# Designing an antibody against a thioredoxin family protein

Let's begin with an arginine. It sits in a helix of our target, a thioredoxin family protein from the PVC group of bacteria, and acidic side chains from both chains of an antibody Fv converge on it.

Here is the target: MSKTYQIHVFGKPGCDKCHTLNGRLDDLLQEAEWADFEKLYHDLETENGLVEFCEAECLNPQRVPGFYISKANPATGEQEPLPNPQPGSAEAPGGASALYTWLGLQTDYSGAGRGVITPRMIEAVLRQAKAL

And here is our starting antibody: VH: QVQLQQSGAELVKPGASVKISCKASGVTITFYAFNWVKQRPGKGLEWIGQIRTESGYTNYNGKFKGKATLTADKSSSTAYMQLSSLSSEDSAVYFCAREDLSNFYSGMDYWGQGTSVTVSS VL: DIQMTQTTSSLSASLGDRVTISCRASQDIGYEVNWYQQKPDGTVKLLIYYASRLQSGVPSRFSGSGSGTDYSLTISNLEQEDIATYFCQQDYSRTSTFGGGTKLEIK

Structure prediction before any mutation:
Amino acid sequence: MSKTYQIHVFGKPGCDKCHTLNGRLDDLLQEAEWADFEKLYHDLETENGLVEFCEAECLNPQRVPGFYISKANPATGEQEPLPNPQPGSAEAPGGASALYTWLGLQTDYSGAGRGVITPRMIEAVLRQAKAL
Amino acid sequence: QVQLQQSGAELVKPGASVKISCKASGVTITFYAFNWVKQRPGKGLEWIGQIRTESGYTNYNGKFKGKATLTADKSSSTAYMQLSSLSSEDSAVYFCAREDLSNFYSGMDYWGQGTSVTVSS
Amino acid sequence: DIQMTQTTSSLSASLGDRVTISCRASQDIGYEVNWYQQKPDGTVKLLIYYASRLQSGVPSRFSGSGSGTDYSLTISNLEQEDIATYFCQQDYSRTSTFGGGTKLEIK
Repeated sequence: MSKTYQIHVFGKPGCDKCHTLNGRLDDLLQEAEWADFEKLYHDLETENGLVEFCEAECLNPQRVPGFYISKANPATGEQEPLPNPQPGSAEAPGGASALYTWLGLQTDYSGAGRGVITPRMIEAVLRQAKAL
Repeated sequence: QVQLQQSGAELVKPGASVKISCKASGVTITFYAFNWVKQRPGKGLEWIGQIRTESGYTNYNGKFKGKATLTADKSSSTAYMQLSSLSSEDSAVYFCAREDLSNFYSGMDYWGQGTSVTVSS
Repeated sequence: DIQMTQTTSSLSASLGDRVTISCRASQDIGYEVNWYQQKPDGTVKLLIYYASRLQSGVPSRFSGSGSGTDYSLTISNLEQEDIATYFCQQDYSRTSTFGGGTKLEIK
């Protein structure tokens, strides 16, 4: 039986930052605070992973790794992406690392983002998911 | 405007327990944590743990598991730290400090004045 | 646990000097470094967060820099009020840690 929330991660096998994000998520999801979340990894070098990536919309292939959060619809049981509450806003949590449409993060390789998705950034998004 | 006021100095005997309070006033943010920090005389700062007020969840430095217990009263914006089975090594100044959890980038932006705990026979 | 090392425990400088205090993490911490000032009376104040962002109300002579494992705090044009002990802190991990501190004295 799937968890209430799913974290849909997109990455590649040869990507050090992707391995780092996966490890950070695995460590965080051992905490009781995030017990309602599970991680789903989508490998962009597979056909199925690429399809999931294209269907996620808003994820930039030049900005991997990235992830979005989905929540189970209580009426249907189906996972539905959680919306970014302030799409395109400069005031949205995460700034340039924020996805446009969905609640989630992508890697910001500019000087501002410095190519980093930290455990603190992840937890801020998870906290927001539970408040939606 | 944000101010953290800690309870007064404590003089206690070995083996006893003590409970220190930290009251935040002027808080306008929804998601924040209280951090607790130990400083022995002439020594550096040592992080004890934190409690997140919105959820009640805690994290501890492993060294302080079983020694420190963190609680909070969200309605009064007050955090508590209980130290148990006190020994001379627990004699220190204990600080509380606030951390804004709404932002990606934050430090412990407001600190209490510190509470001196002296364990003596 | 992530260790934060400040190899210089004490540092002397003259008024007006430029002073740099170093901090090294035992692993990459993704700019999740904060810097604190503890005055001789014991009061503690946040100076810099996220490696380089200046906290509101802190004089612009304070700045932070670094990446990966190596970070530093710089004080330009040192003033008498800057006599203090300076601590770095990582909050990358859920178990935060401080460096050992660097005591700054005026010659």

That arginine is target Arg120, numbering sequentially along each chain, and its partners are heavy-chain Glu99 and light-chain Glu32 and Asp91. Every structure and binding change we discuss comes from computer prediction, with nothing measured at the bench. Each step starts from the best design so far, the parent sequence.

## Around the target's Thr118 and Met121

We start with light-chain Tyr92Leu, in CDR-L3. The tyrosine hydrogen-bonds to target Arg24 and rests against Thr118 and Pro119. This replacement is predicted to improve binding, and we keep it. Leucine touches only Pro119, while heavy-chain Phe104 now reaches target Val125. Perhaps a compact nonpolar side chain lets neighbouring loops settle better.

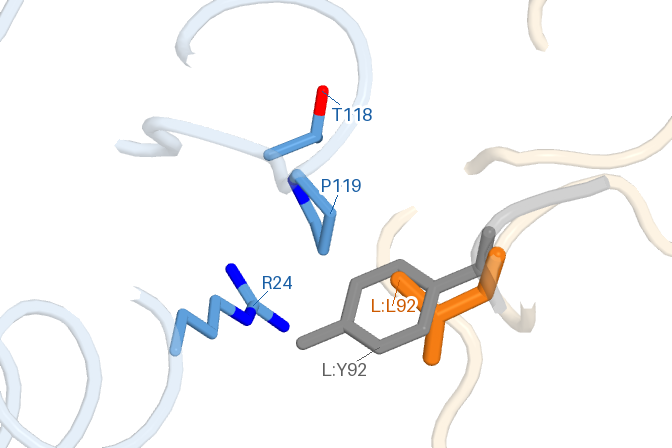
Light-chain Tyr92Leu beside target Arg24, Thr118 and Pro119, with the old side chain gray, the new one orange and the target blue. These views use one predicted model apiece and draw its polar contacts as dashes; the text goes by what most predictions agree on, which may be fewer bonds.

Next come heavy-chain Arg52Lys, Asn103Lys and Phe104Leu, with light-chain Arg94Lys. Arg52 pairs with target Glu33, and Arg94 with Glu31 and Glu123. Asn103 grazes the surface, while Phe104 covers a largely nonpolar patch including Leu105, Met121 and Val125. The combination is predicted to impair binding severely. Both lysines replacing arginines still find glutamates, but Leu104 holds only Met121. Lost packing is a plausible cause, though nothing isolates it.

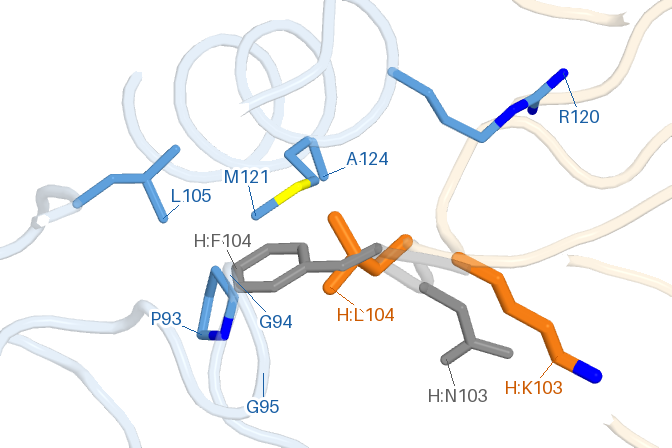
Heavy-chain Phe104Leu and Asn103Lys near target Leu105, Arg120 and Met121.

Now take light-chain Gly30Glu and Arg53Asn. The glycine, in CDR-L1, skims target Val116 and Thr118; the arginine hydrogen-bonds to the backbone of Ala112. Together they are predicted to improve binding, and both enter the parent sequence. Asn53 makes no lasting contact, but Glu30 forms a salt bridge with target Arg24 and leans on Val116. Light-chain Leu92 also packs against Thr118. The new charge pair looks the likelier contributor.

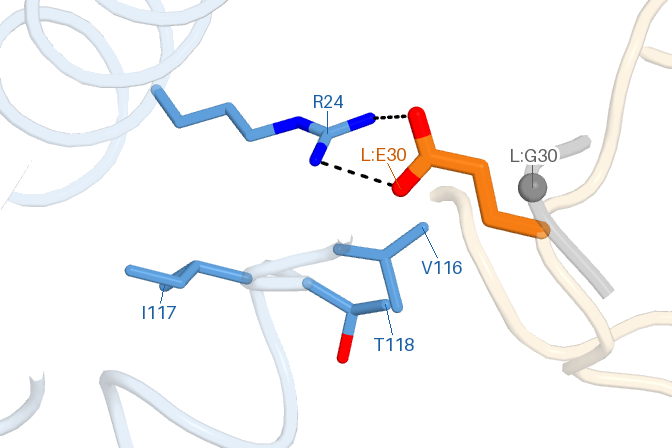
Light-chain Gly30Glu with target Arg24, Val116 and Thr118.

What about light-chain Glu30Leu, at the residue now bridging to Arg24? On its own, it is predicted to impair binding. Leucine finds target Thr118 but cannot pair with the arginine, which suggests that charge matters here more than a greasy surface.

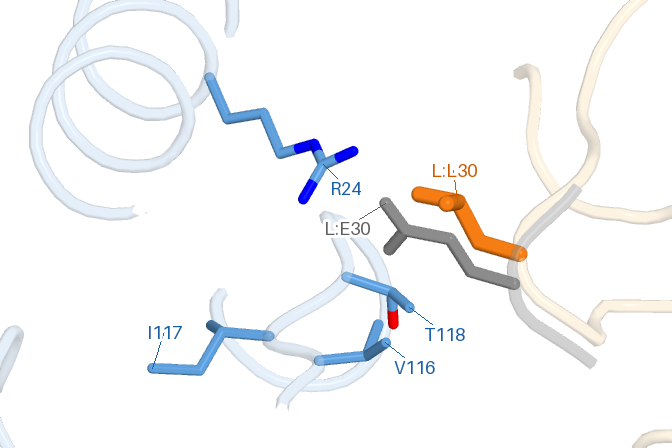
Light-chain Glu30Leu with target Arg24, Val116 and Thr118.

## The acidic loop and the Arg114 edge

Our next step couples heavy-chain Tyr57Lys with light-chain Ser52Phe. The tyrosine lies against target Ala32 and Glu33; the serine hydrogen-bonds to Arg114. The pair is predicted to impair binding. Lys57 gains a salt bridge to target Glu31 but gives up the ring's packing, and Phe52 touches Arg114 without a hydrogen bond. Either trade could be responsible.

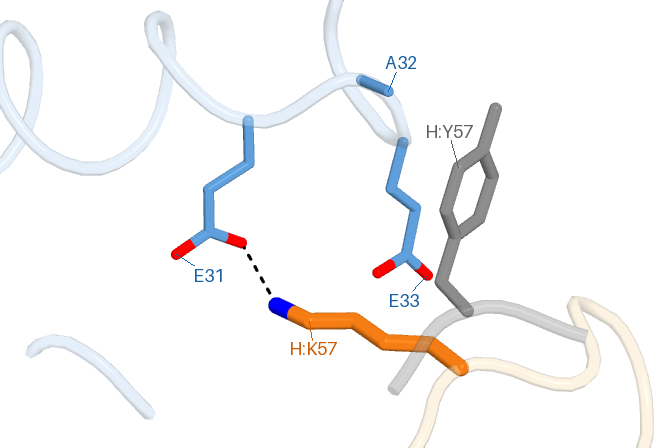
Heavy-chain Tyr57Lys beside target Glu31, Ala32 and Glu33.

We return to heavy-chain Phe104Leu, now with light-chain Tyr31Gln, Tyr50Glu and Ser93Tyr. Phe104 covers the nonpolar patch, Tyr31 rests on target Arg114, and Tyr50 and Ser93 only brush the target. Again the prediction is impaired binding. Gln31 hydrogen-bonds to Arg114 and Tyr93 reaches Pro119, but Glu50 finds no partner, and Leu104 lets go of Leu105, Ala124 and Val125. The patch may need a larger side chain.

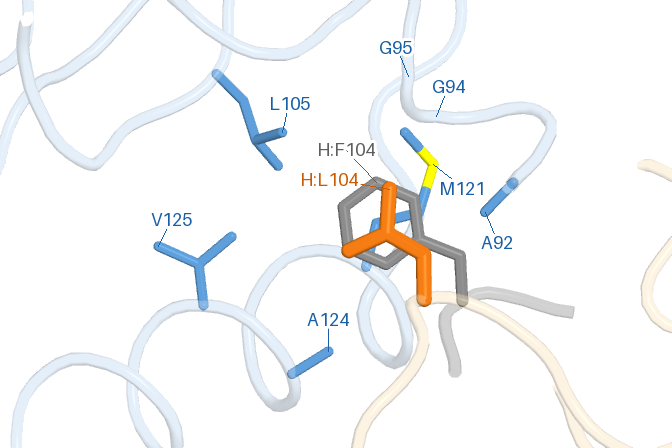
Heavy-chain Phe104Leu near target Leu105, Met121, Ala124 and Val125.

Light-chain Arg94Gly removes the side chain bridging to target Glu31 and Glu123. It is predicted to impair binding. Glycine makes no stable contact, and although heavy-chain Arg52 picks up Glu123, that apparently cannot replace a positive charge on CDR-L3.

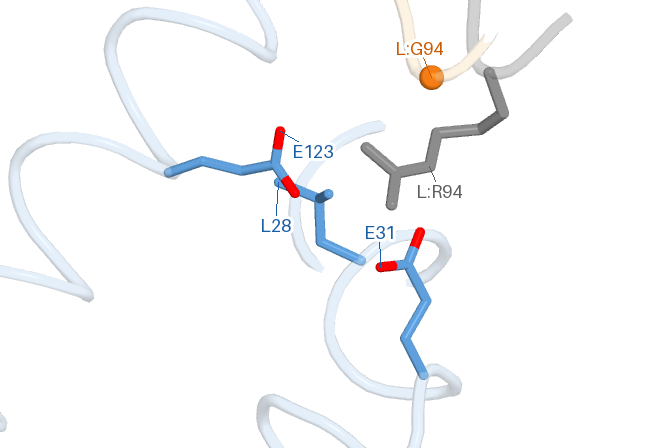
Light-chain Arg94Gly facing target Glu31 and Glu123.

Now combine light-chain Glu30Leu and Tyr31Thr, changing the neighbours that contact target Arg24 and Arg114. Here we see a large predicted impairment of binding. The Arg24 salt bridge disappears, while Thr31 still touches Arg114. The drop exceeds that for Glu30Leu alone, so threonine seems to add a cost that the contacts leave unexplained.

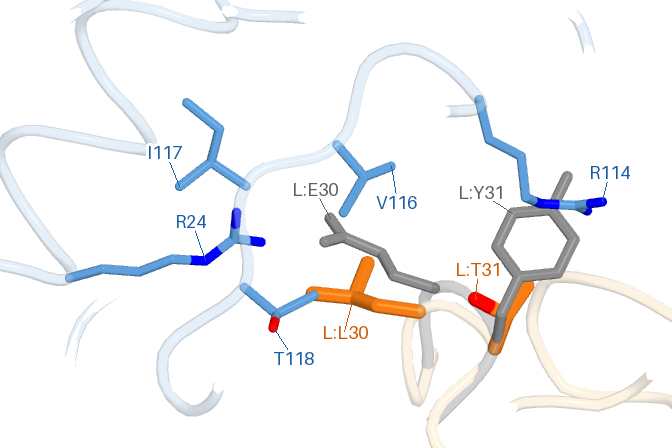
Light-chain Glu30Leu and Tyr31Thr near target Arg24, Arg114 and Val116.

## Along the helix and its flanks

Consider heavy-chain Phe31Gln with light-chain Leu92Asp. The phenylalanine, in CDR-H1, spans target Arg127 and Ala131; the leucine sits against Thr118. These replacements are predicted to impair binding, so the parent sequence stands. Gln31 keeps only Arg127, and Asp92 merely grazes Arg120. Both positions may prefer nonpolar packing: an acid near an arginine does not guarantee a salt bridge.

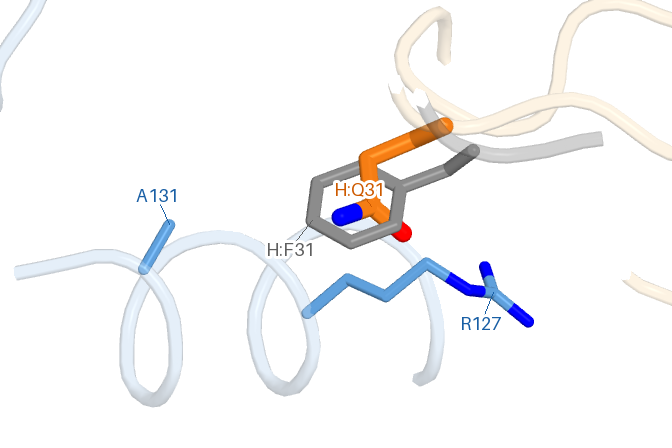
Heavy-chain Phe31Gln beside target Arg127 and Ala131.

The following step brings heavy-chain Tyr57Val and Leu101Ala, plus light-chain Glu30His and Leu92Ser. The old residues engage, respectively, target Ala32 and Glu33, Arg127, Arg24 and Val116, and Thr118. The set is predicted to impair binding sharply. Val57 loses Ala32, Ala101 holds Arg127 only by a backbone hydrogen bond, and Ser92 scarcely reaches Pro119. His30 offers Arg24 a hydrogen bond in place of a salt bridge. The losses probably accumulate.

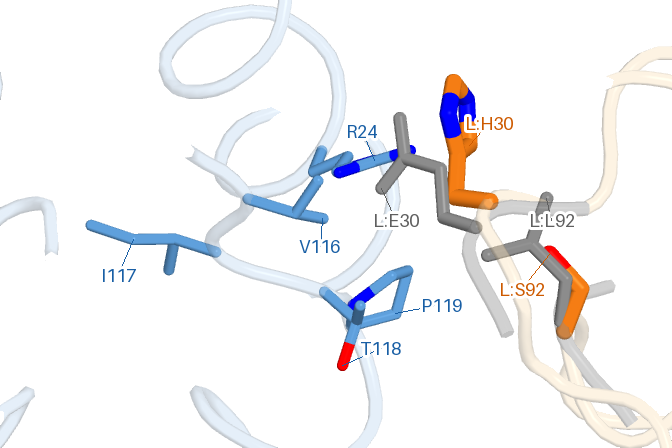
Light-chain Glu30His and Leu92Ser near target Arg24, Thr118 and Pro119.

Heavy-chain Tyr57Phe takes the hydroxyl off the ring lying against target Ala32 and Glu33. Predicted binding is essentially unchanged, and we retain tyrosine. Phenylalanine covers the same residues, suggesting that the ring does the work in this parent sequence.

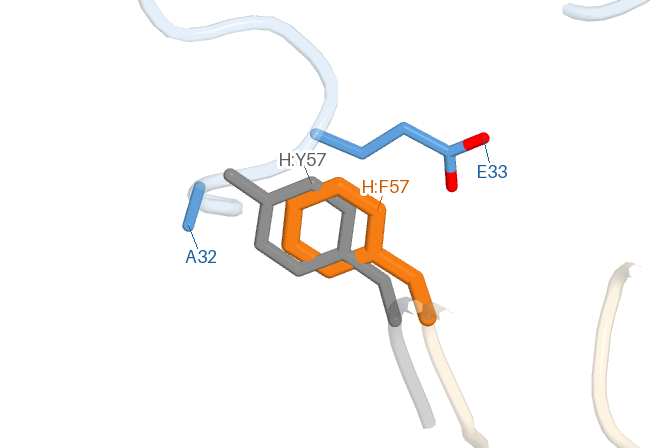
Heavy-chain Tyr57Phe against target Ala32 and Glu33.

Next are heavy-chain Phe31Val and Asn59Thr, with light-chain Tyr31Asn and Glu32Gln. Phe31 covers target Arg127 and Ala131, Asn59 has no steady partner, and Tyr31 touches Arg114. Glu32 hydrogen-bonds to Thr118 and lies against Arg120. This group is predicted to impair binding. Asn31 gains a hydrogen bond to Arg114, but Val31 loses Ala131, and Gln32 loses both Arg120 and the Thr118 hydrogen bond. A thinner grip on the helix may explain it.

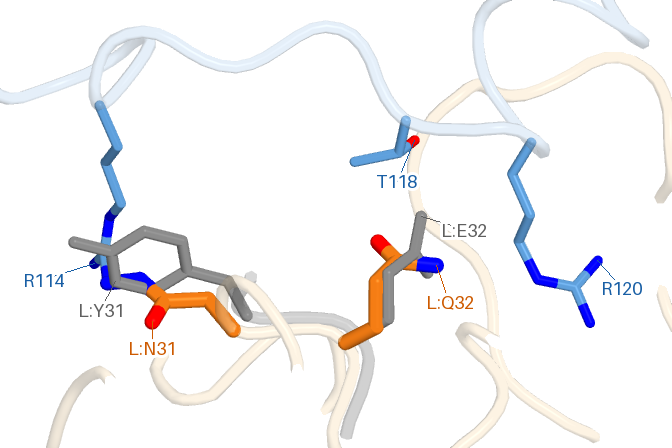
Light-chain Glu32Gln and Tyr31Asn near target Arg114, Thr118 and Arg120.

## CDR-H2 and the face around Glu123

Now we make heavy-chain Arg52Lys and Glu54Asp, with light-chain Tyr31Gly and Ser52Asp. Arg52 pairs with target Glu33 but lies near the like-charged Arg127, and Glu54 has no regular contact. Tyr31 and Ser52 both meet Arg114. The result is a predicted improvement in binding, and all four join the parent sequence. Lys52 bridges target Glu33 and Glu123, while Asp54 and Gly31 hardly touch the target. Light-chain Asp52 forms a salt bridge with Arg114, which also hydrogen-bonds to the backbone of light-chain Gly66. Better charge pairing at both sites is a reasonable reading.

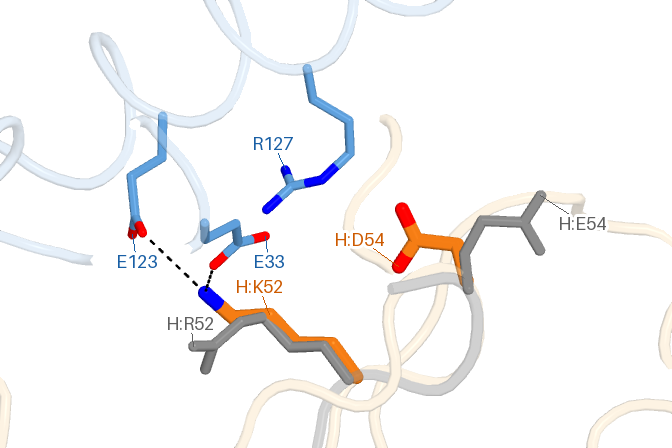
Heavy-chain Arg52Lys and Glu54Asp near target Glu33, Glu123 and Arg127.

We then try heavy-chain Phe31Ile, Leu101Phe and Ser106Thr, with light-chain Ala51Leu. Phe31 and Leu101 both rest on target Arg127, while Ser106 skims Arg120 and Ala51 skims Arg114. The replacements are predicted to impair binding. Yet Ile31 and Phe101 touch more of the helix, and Leu51 packs against Arg114. Backbone hydrogen bonds to Arg127 and Arg114 vanish, so the extra bulk may disturb the fit.

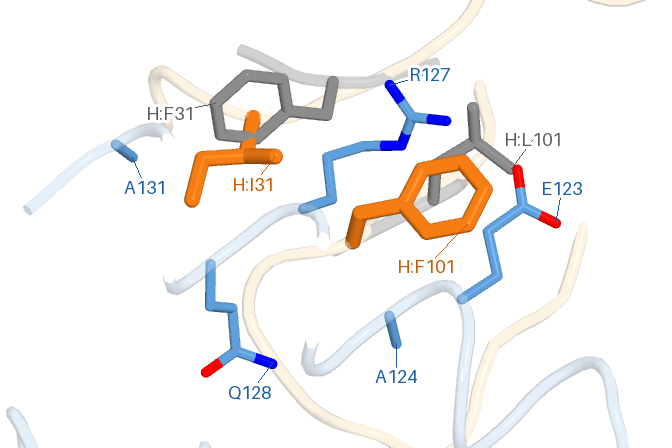
Heavy-chain Leu101Phe and Phe31Ile along target Glu123, Ala124, Arg127, Gln128 and Ala131.

Heavy-chain Lys52Arg restores the original residue where lysine bridges target Glu33 and Glu123. This single replacement is predicted to impair binding greatly. Arginine pairs with Glu31 and Glu33 instead, and heavy-chain Tyr57 and light-chain Gly66 lose their backbone-mediated hydrogen bonds to the target. Lysine's smaller tip seems to fit better in this setting, although it also appeared in an earlier combination that fared badly.

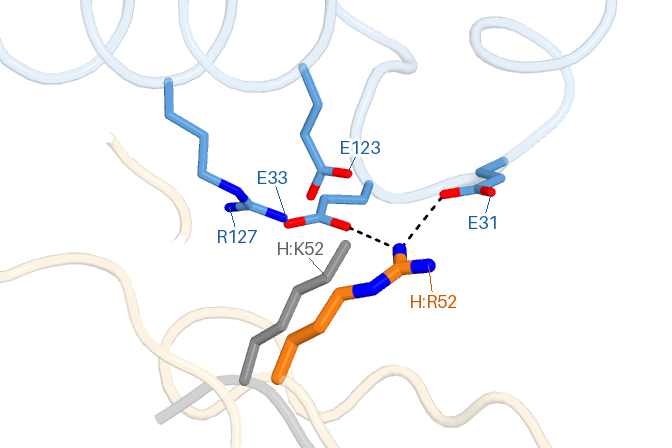
Heavy-chain Lys52Arg among target Glu31, Glu33, Glu123 and Arg127.

## What the target wants

Our best design carries heavy-chain Arg52Lys and Glu54Asp, and light-chain Gly30Glu, Tyr31Gly, Ser52Asp, Arg53Asn and Tyr92Leu. It has a confidently modelled interface and is predicted to bind far better than the starting antibody.

Here is its sequence: VH: QVQLQQSGAELVKPGASVKISCKASGVTITFYAFNWVKQRPGKGLEWIGQIKTDSGYTNYNGKFKGKATLTADKSSSTAYMQLSSLSSEDSAVYFCAREDLSNFYSGMDYWGQGTSVTVSS VL: DIQMTQTTSSLSASLGDRVTISCRASQDIEGEVNWYQQKPDGTVKLLIYYADNLQSGVPSRFSGSGSGTDYSLTISNLEQEDIATYFCQQDLSRTSTFGGGTKLEIK

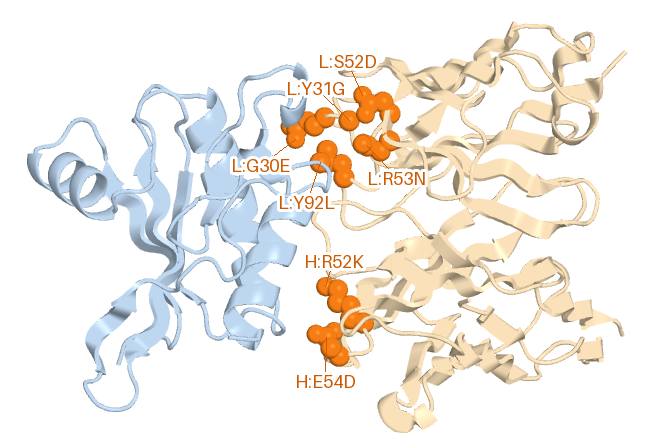
The final complex, with the target pale blue, the antibody pale orange and side chains that differ from the start shown as orange spheres.

The predictions favor acids facing the target's arginines: light-chain Glu30 at Arg24, Asp52 at Arg114, and Glu32 at Arg120. Light-chain Asp91 and heavy-chain Glu99 also pair with Arg120, though neither is varied here. Facing target Glu31, Glu33 and Glu123, they favor positive charges, specifically heavy-chain Lys52 and light-chain Arg94.

For packing, they favor an aromatic ring at heavy-chain 57 and light-chain Leu92 near target Thr118. With less certainty, since those replacements come in groups, they favor heavy-chain Phe104 on the Met121 patch, and Phe31 and Leu101 against Arg127.

They argue against removing the charge at light-chain 30 or 94, putting arginine back at heavy-chain 52, and, more tentatively, shrinking the heavy-chain aromatics or adding bulk simply to touch more surface.